An isoleucine on one of the target's strands, with other nonpolar side chains around it and a glutamate in the adjoining loop, marked the site used by this 79-residue minibinder. The target was an immunity protein 45 domain-containing protein from Pasteurellaceae, possibly just one domain of it. Every effect on binding described here, like every structure, was predicted by computation rather than measured.

Target sequence: MFYLLEEYEDELLWSGDIFRVFIQNKGENYYTDRVVDFIIFETEDVDRPLGLLSISGYKAEKIAFIFPKEAFKKDAIYSLDKNWIEKNIYDYLYLHKECDKVFISKNDSILPF

Starting binder: QRLRLRALRAGGRVYRPLRIEPERQVDRFGNPVAILRLTVRLEDDDDPDDTEILYWWPARDGRPHASRDRDEILRLVRQ

The predicted pose of the binder on its target:
């Protein structure tokens, strides 16, 4: 199930969660809109334990980036602060809030400890 | 020490992913996608050497598929 990022009520994001990005064409629209999916994955860096991996589009299989320390929730180990994500993810993915949309999907087959 | 590891349910078993390795593939429309090769350990197994490989793909509808059979996952990607 995909939810718009700004409407998503959970304050935390975890490994296995998916960002679906809808890139809308602007101005002279000579090409179709694009949908690009990313998955949150666990790194081996204890200070920056989560990153974003592209899983569709021409960048599929490439690491998009590893989240900075500021993105992590202090009181929930190995989770991302949704407030930071709402504020910053557009810049990190080279998106525009006014026309591009970010959706979140939880993986129901993955259970936290 | 508390770890927030996400368990994966596949084939009626619960697994703990230890390692994630993407593999580039192409769907039926010619679009690049990535499936994930997961090194997993069975949640209830105390043997640290008892690991398996699962292939995982979150289909376009957001419902993930996992299988030991890589070809099964590839068929789903290409449907």
């Amino acid at each position: 199930m995909f939810y718009l990022l700004e409407e998503y009520e959970d304050e935390l994001l975890w490994s296995g969660d998916i960002f679906r990005v809808f890139i809308q064409n602007k101005g002279e629209n000579y090409y179709t809109d694009r949908v690009v999916d990313f998955i949150i994955f666990e790194t081996e860096d204890v200070d920056r334990p989560l990153g974003l991996l592209s899983i569709s589009g021409y960048k599929a299989e490439k690491i998009a980036f590893i989240f900075p320390k500021e993105a992590f929730k202090k009181d929930a180990i190995y989770s991302l602060d949704k407030n930071w994500i709402e504020k910053n993810i557009y810049d990190y993915l080279y998106l525009h809030k006014e026309c591009d949309k970010v959706f979140i999907s939880k993986n129901d087959s993955i259970l936290p400890f | 020490q508390r770890l927030r590891l996400r368990a994966l349910r596949a084939g009626g078993r619960v697994y703990r992913p230890l390692r994630i390795e993407p593999e580039r593939q192409v769907d039926r429309f010619g679009n690049p996608v990535a499936i994930l090769r997961l090194t997993v350990r069975l949640e209830d197994d105390d043997d640290p050497d008892d690991t398996e490989i699962l292939y995982w793909w979150p289909a376009r509808d957001g419902r993930p598929h996992a299988s030991r059979d890589r070809d099964e996952i590839l068929r789903l990607v290409r449907q």

That isoleucine, target Ile55, shared a backbone hydrogen bond with binder Ala34, as target Gly57 did with binder Pro32. Each mutant was built from and compared with the parent sequence, meaning the best design up to that point.

E23S with R60Q reduced predicted binding. Binder Glu23 had only grazed target Glu61, while binder Arg60, in a loop, had hydrogen-bonded through its backbone to target Arg20. The mutant could not be placed reliably, and since glutamine has the same backbone, the old contacts gave no clear explanation.

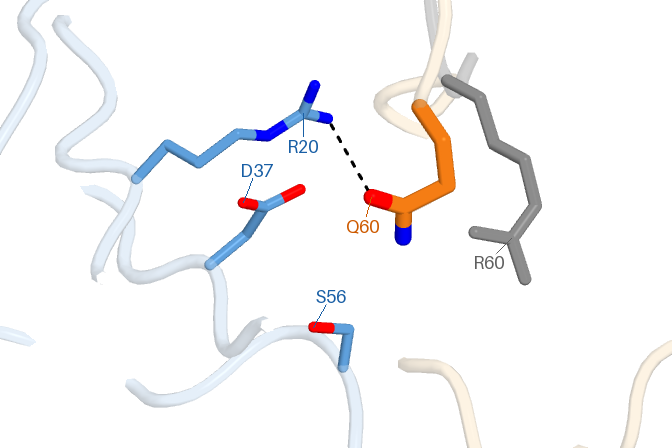
R60Q near target Arg20, Asp37 and Ser56, with the old side chain gray, the new one orange and the target's residues blue. These views use one predicted model apiece and draw its polar contacts as dashes; the text goes by what most predictions agree on, which may be fewer bonds.

With A7E, R24M and L36F, computed binding went down sharply, leaving no dependable model of the complex. Binder Arg24 had hydrogen-bonded to the backbone of target Tyr58 and Ala60, which a methionine side chain cannot do. That was a plausible cause, although new charge at binder position 7 or bulk at position 36 could have contributed.

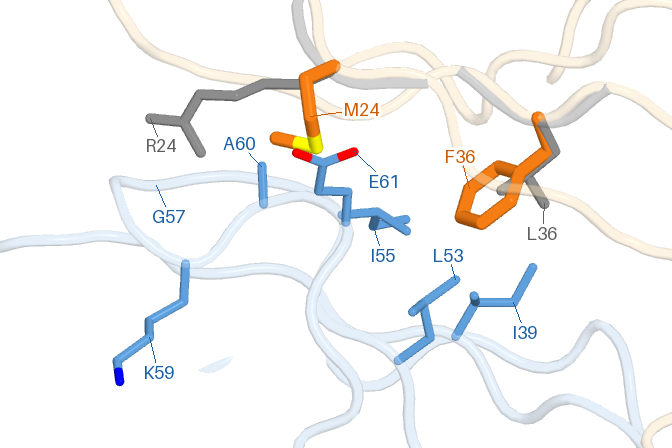
R24M and L36F laid onto the earlier pose, near target Ile39, Leu53, Ala60 and Glu61.

The mutant carrying R4M, L5F and A34M was a far poorer predicted binder. Binder Arg4 and Leu5 had hardly met the target, whereas Ala34 had nestled against target Ile55, Ala60 and Glu61. Methionine may have pried the paired backbones apart there, but the mutant's placement was uncertain.

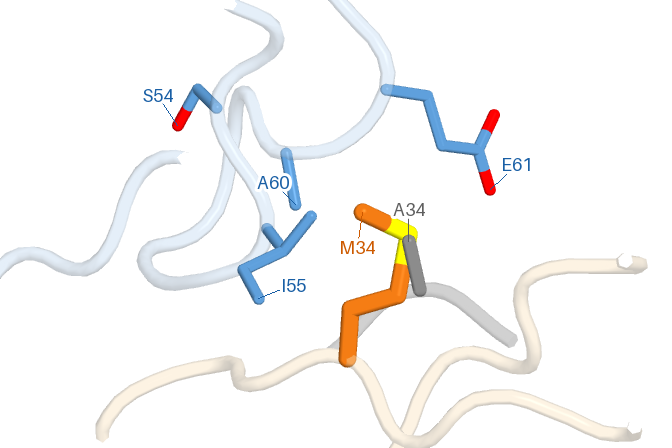
A34M among target Ser54, Ile55, Ala60 and Glu61.

L8F and P58L together raised predicted affinity greatly. On the binder's first strand, Leu8 had lacked a steady contact, while Phe8 lay against target Ile110 and Leu111. On its fourth strand, Leu58 kept proline's contact with target Ile55 and traded Ile18 for Asp37. Binder Leu36 also gained target Ile39, binder Trp56 gained Ile55, and the backbone of binder Ala59 bonded to target Arg20. Broader nonpolar coverage probably helped, though neither swap was tested alone. Both entered the parent sequence.

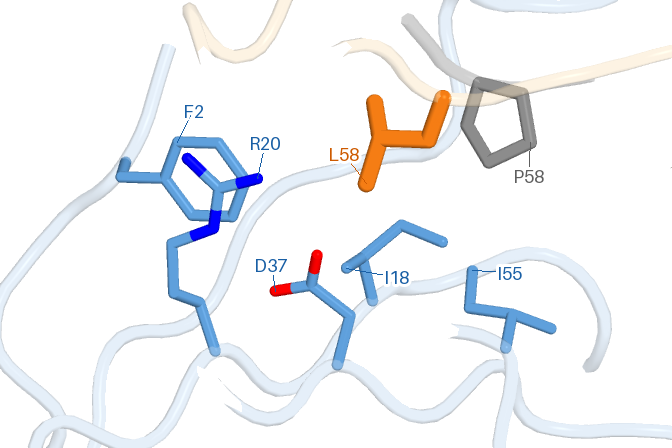
P58L beside target Ile18, Arg20, Asp37 and Ile55.

Q1M left predicted binding essentially unchanged and was not kept. Binder Gln1 had brushed target Glu44, and methionine settled against target Ile66 instead. Added packing elsewhere, on target Ile55 and Phe113, brought no evident benefit either.

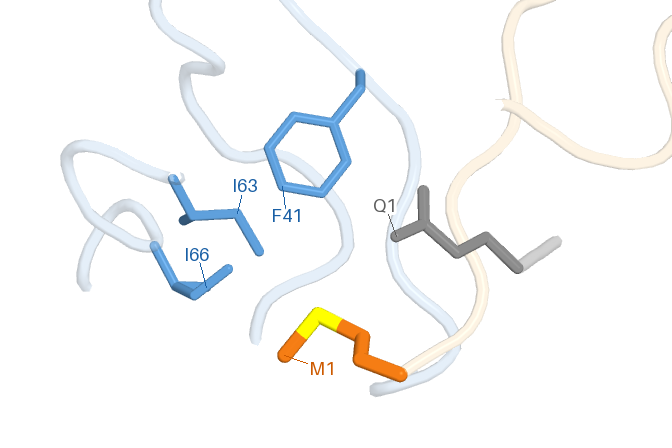
Q1M near target Phe41, Ile63 and Ile66, with the old binder laid onto the new pose.

After R6G, computed binding stayed about level. Arg6, in the binder's opening loop, had no stable partner in this parent, so its side chain was probably cheap to lose. Glycine bonded through its backbone to target Ser15, and binder Trp56 and Leu58 reached target Ile18, but the parent sequence stood.

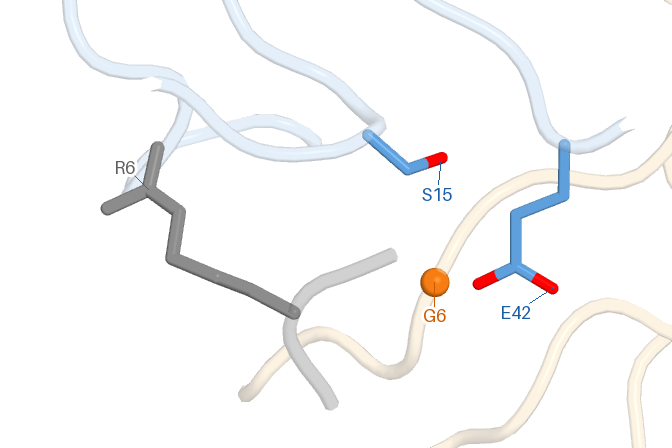
R6G near target Ser15 and Glu42, with the old binder laid onto the new pose.

A mutant combining L5V, R6K and G62E was predicted to bind worse. Binder position 5 shifted from target Ser15 to Gly16, Lys6 engaged target Trp14, Ser15 and Asn107, and Glu62 met target Phe2. Nearer the centre, binder Leu36 exchanged target Ile39 for Ile55, and binder Leu58 exchanged Ile55 for Ile18. This rearrangement may have outweighed the additions, but the contacts did not settle the matter.

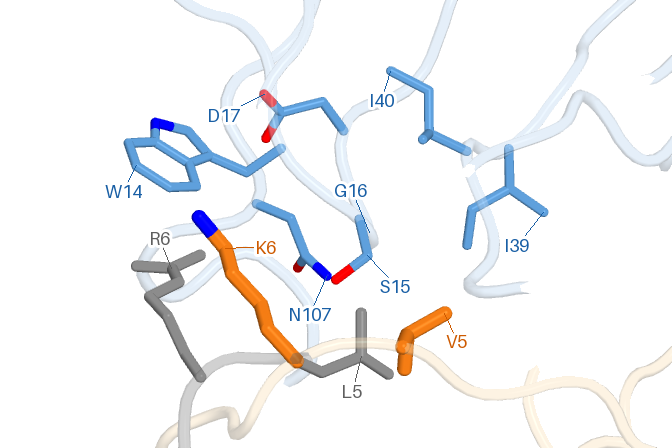
L5V and R6K with target Trp14, Ser15, Gly16 and Asn107.

Predicted affinity fell steeply with R4N, P22H and A34Y. Binder Pro22 had rested on target Leu53 and Glu61, close to Ala34 and its backbone pairing. No trustworthy pose emerged, but larger rings at these positions could well have crowded that part of the interface.

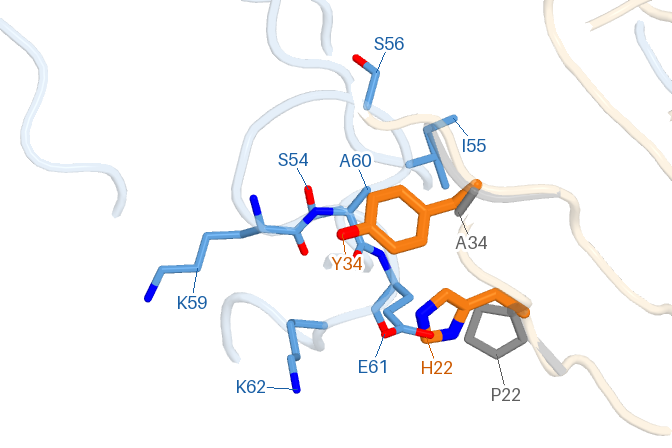
A34Y and P22H laid onto the earlier pose, near target Ile55, Ala60 and Glu61.

L36M, on its own, made a poorer predicted binder. Leucine on the binder's third strand had touched target Ile39, whereas methionine turned to target Leu53. Both side chains are nonpolar, which suggested that leucine's branched shape fitted this patch better.

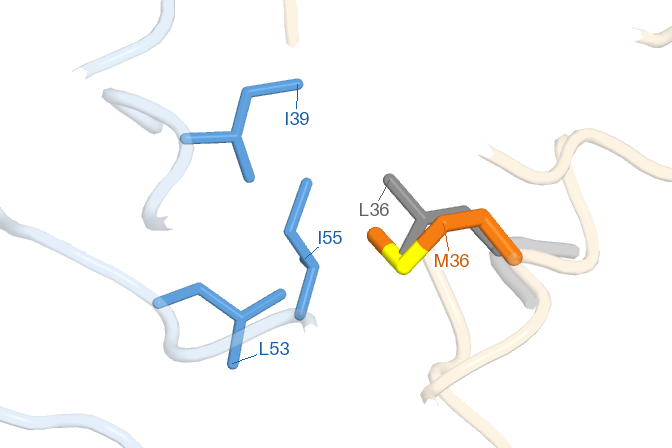
L36M facing target Ile39, Leu53 and Ile55.

R4K, R6T and W56D sent computed binding far down, with no reliable placement. Binder Arg4 and Arg6 had made little contact, but Trp56 had covered target Ile39 and Ile55. Putting a small charged group in place of a broad ring over these isoleucines was the likeliest cause.

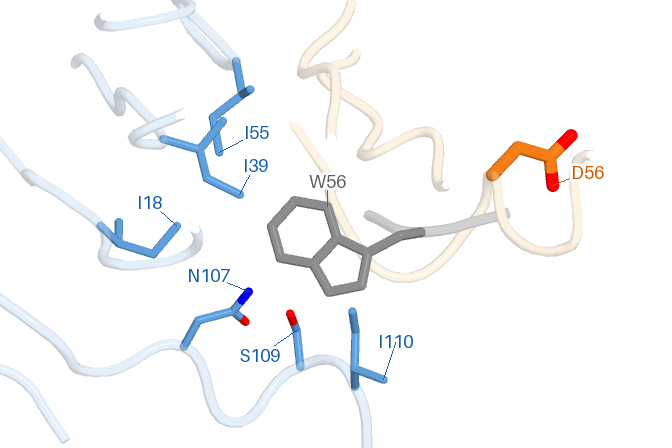
W56D laid onto the earlier pose, near target Ile18, Ile39, Ile55 and Ile110.

With L5M, L18T and P64G, predicted binding was improved. Binder Leu5 had leaned on target Ser15, and the longer, flexible methionine also reached Gly16, Ile39 and Ile110. Binder position 18 still had no steady partner, and position 64 still only skimmed target Ser109. Binder Arg4 and Arg6 gained hydrogen bonds to target Thr43 and Glu42, respectively, while binder Arg24 lost its backbone bond to target Glu61. The contacts pointed toward Met5 without isolating it, and all three swaps were carried forward.

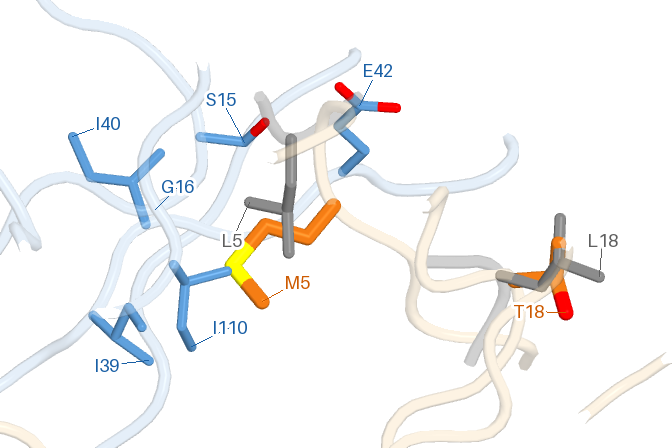
L5M and L18T with target Ser15, Gly16, Ile39 and Ile110, the old binder laid onto the new pose.

Pairing L3F with F8W lowered predicted affinity. Binder Leu3 had fitted among target Phe41, Leu53 and Ile63, and phenylalanine lost Leu53. Binder Trp8 held target Ile110 but moved from Leu111 to Pro112. The newly gained bonds of binder Arg4 and Arg6 also disappeared, although Arg24 recovered its own. Either larger side chain may have unsettled the opening loop.

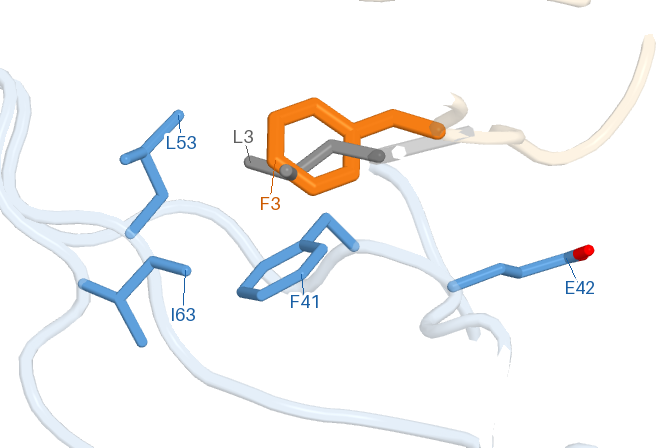
L3F among target Phe41, Glu42, Leu53 and Ile63.

The R9K and R24E mutant was predicted to bind worse. Binder position 9 remained marginal. Binder Glu24 lost arginine's hydrogen bonds to the backbone of target Tyr58 and Ala60, and put a negative charge beside target Glu61. Lost bonds and repulsion offered a reasonable explanation, and binder Arg60 also lost a bond to target Asp33.

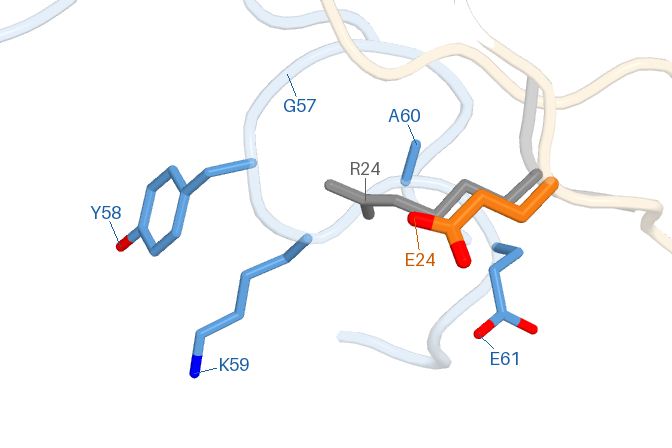
R24E beside target Tyr58, Lys59, Ala60 and Glu61.

Computed binding went up with F8Y alone. Tyrosine preserved the ring's packing against target Ile110 and Leu111. Around it, binder Tyr15 gained target Leu111 and Phe113, and binder Leu38 gained Ile110, though binder Met5 let go of target Ile39. No hydrogen bond appeared for the added hydroxyl, so the benefit may have come from better seating of the target's C-terminal tail. Tyr8 joined the parent sequence.

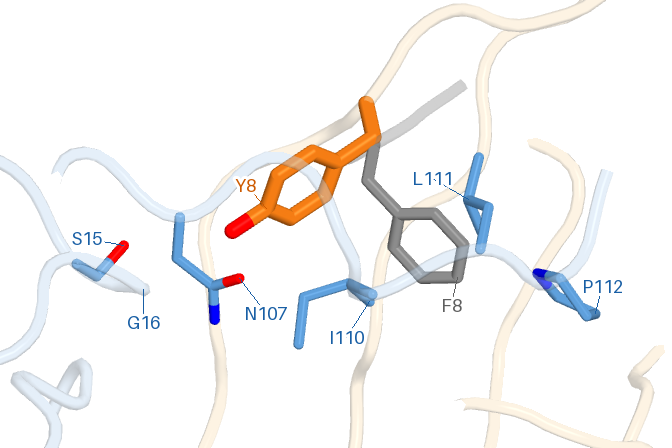
F8Y near target Asn107, Ile110, Leu111 and Pro112.

Q1Y made no appreciable difference to predicted affinity and was dropped. Binder Gln1 had lightly touched target Thr43 and Glu44, and tyrosine found no lasting partner. Target Glu44 gained a salt bridge with binder Arg4 but lost its bond to the backbone of binder Arg2, perhaps an even trade.

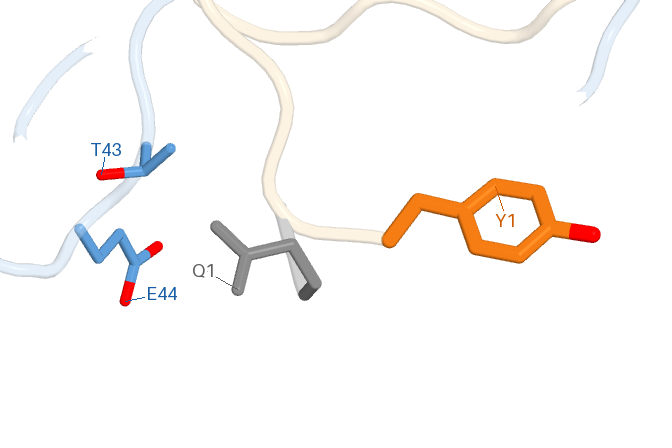
Q1Y with target Thr43 and Glu44.

P22Q, A34Y and W56Y produced a much poorer predicted binder, whose position on the target was unresolved. In the parent sequence, Trp56 had spanned target Ile18, Ile39, Ile55 and Ile110 and hydrogen-bonded to Ser109. A smaller ring might have covered less, but this mutant also removed Pro22 and enlarged Ala34, so the causes could not be separated.

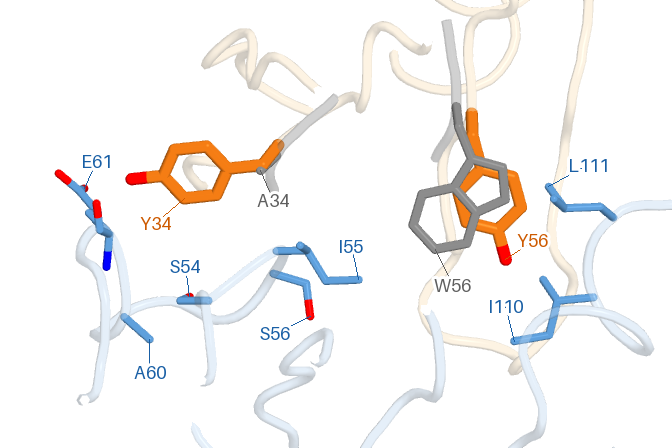
W56Y and A34Y with target Ile55, Ala60, Glu61 and Ile110.

Predicted binding was greatly reduced by E23M with L36R. Binder Glu23 had been peripheral, while Leu36 had sat on target Ile39 and Ile55. There was no credible pose to inspect, but burying arginine's charge between these isoleucines would probably have been costly.

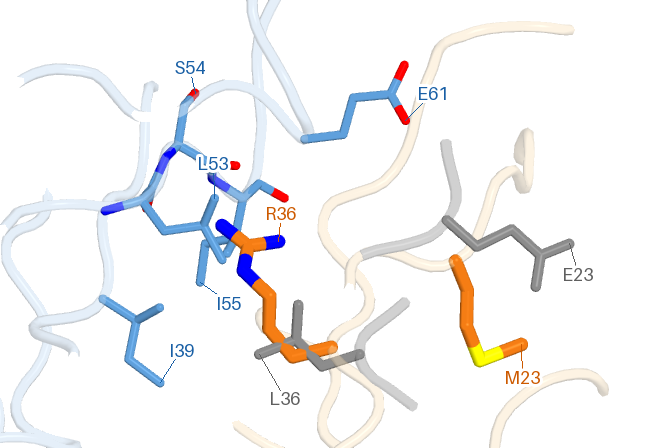
L36R and E23M laid onto the earlier pose, near target Ile39, Leu53, Ile55 and Glu61.

Q1M, repeated on the newer parent sequence, again left computed binding about the same and was not retained. Methionine lay against target Phe41 and Ile66, making closer contact than glutamine had with Thr43 and Glu44. Binder Arg2 lost its backbone bond to target Glu44, which may have offset the extra packing.

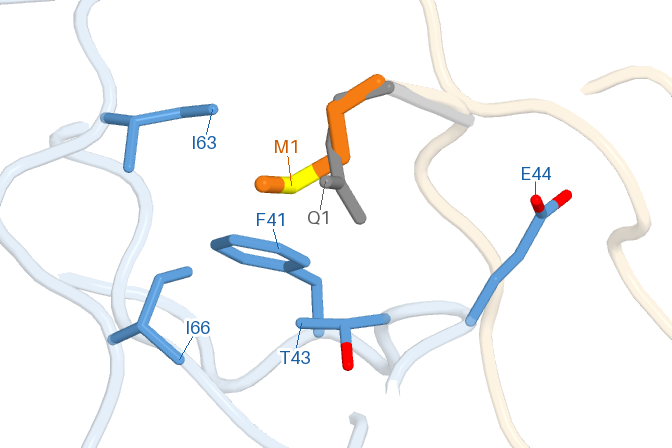
Q1M near target Phe41, Thr43, Glu44 and Ile66.

The best design overall carried L5M, L8Y (by way of phenylalanine), L18T, P58L and P64G. It was predicted to bind far better than the start, and its interface was modelled with confidence.

Final binder: QRLRMRAYRAGGRVYRPTRIEPERQVDRFGNPVAILRLTVRLEDDDDPDDTEILYWWLARDGRGHASRDRDEILRLVRQ

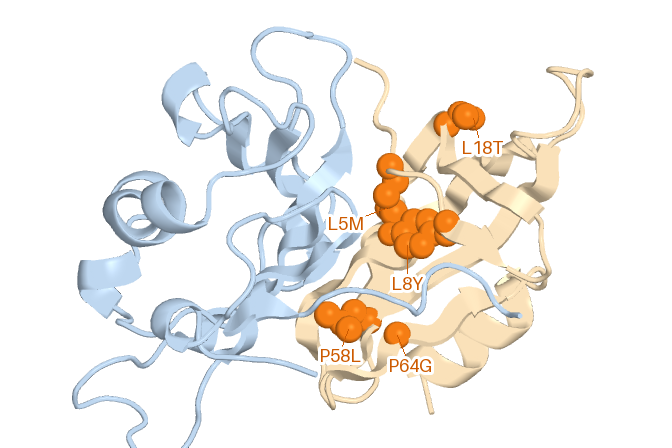
The whole final complex, with the target pale blue, the binder pale orange and the side chains that differ from the start as orange spheres.

The predictions favored a binder that covered the target's isoleucines with well-fitted nonpolar side chains. Binder Leu36, Trp56 and Leu58 together covered target Ile18, Ile39 and Ile55, and binder Leu3 filled the neighbouring patch at target Phe41, Leu53 and Ile63. Against the target's tail, tyrosine was the preferred ring at binder position 8, while the flexible Met5 reached from target Ser15 to Ile110. Along the target stretch from Ile55 to Glu61, the better designs kept compact residues at binder positions 22, 32 and 34, with Arg24 donating hydrogen bonds to the target's backbone.

The predictions disfavored methionine at binder position 36. They also went against mutants with charge at 36 or 56, bulk at 34, or no arginine at 24, although those swaps always came with others. Swaps at the binder's first residue brought no predicted gain, even when they added contacts.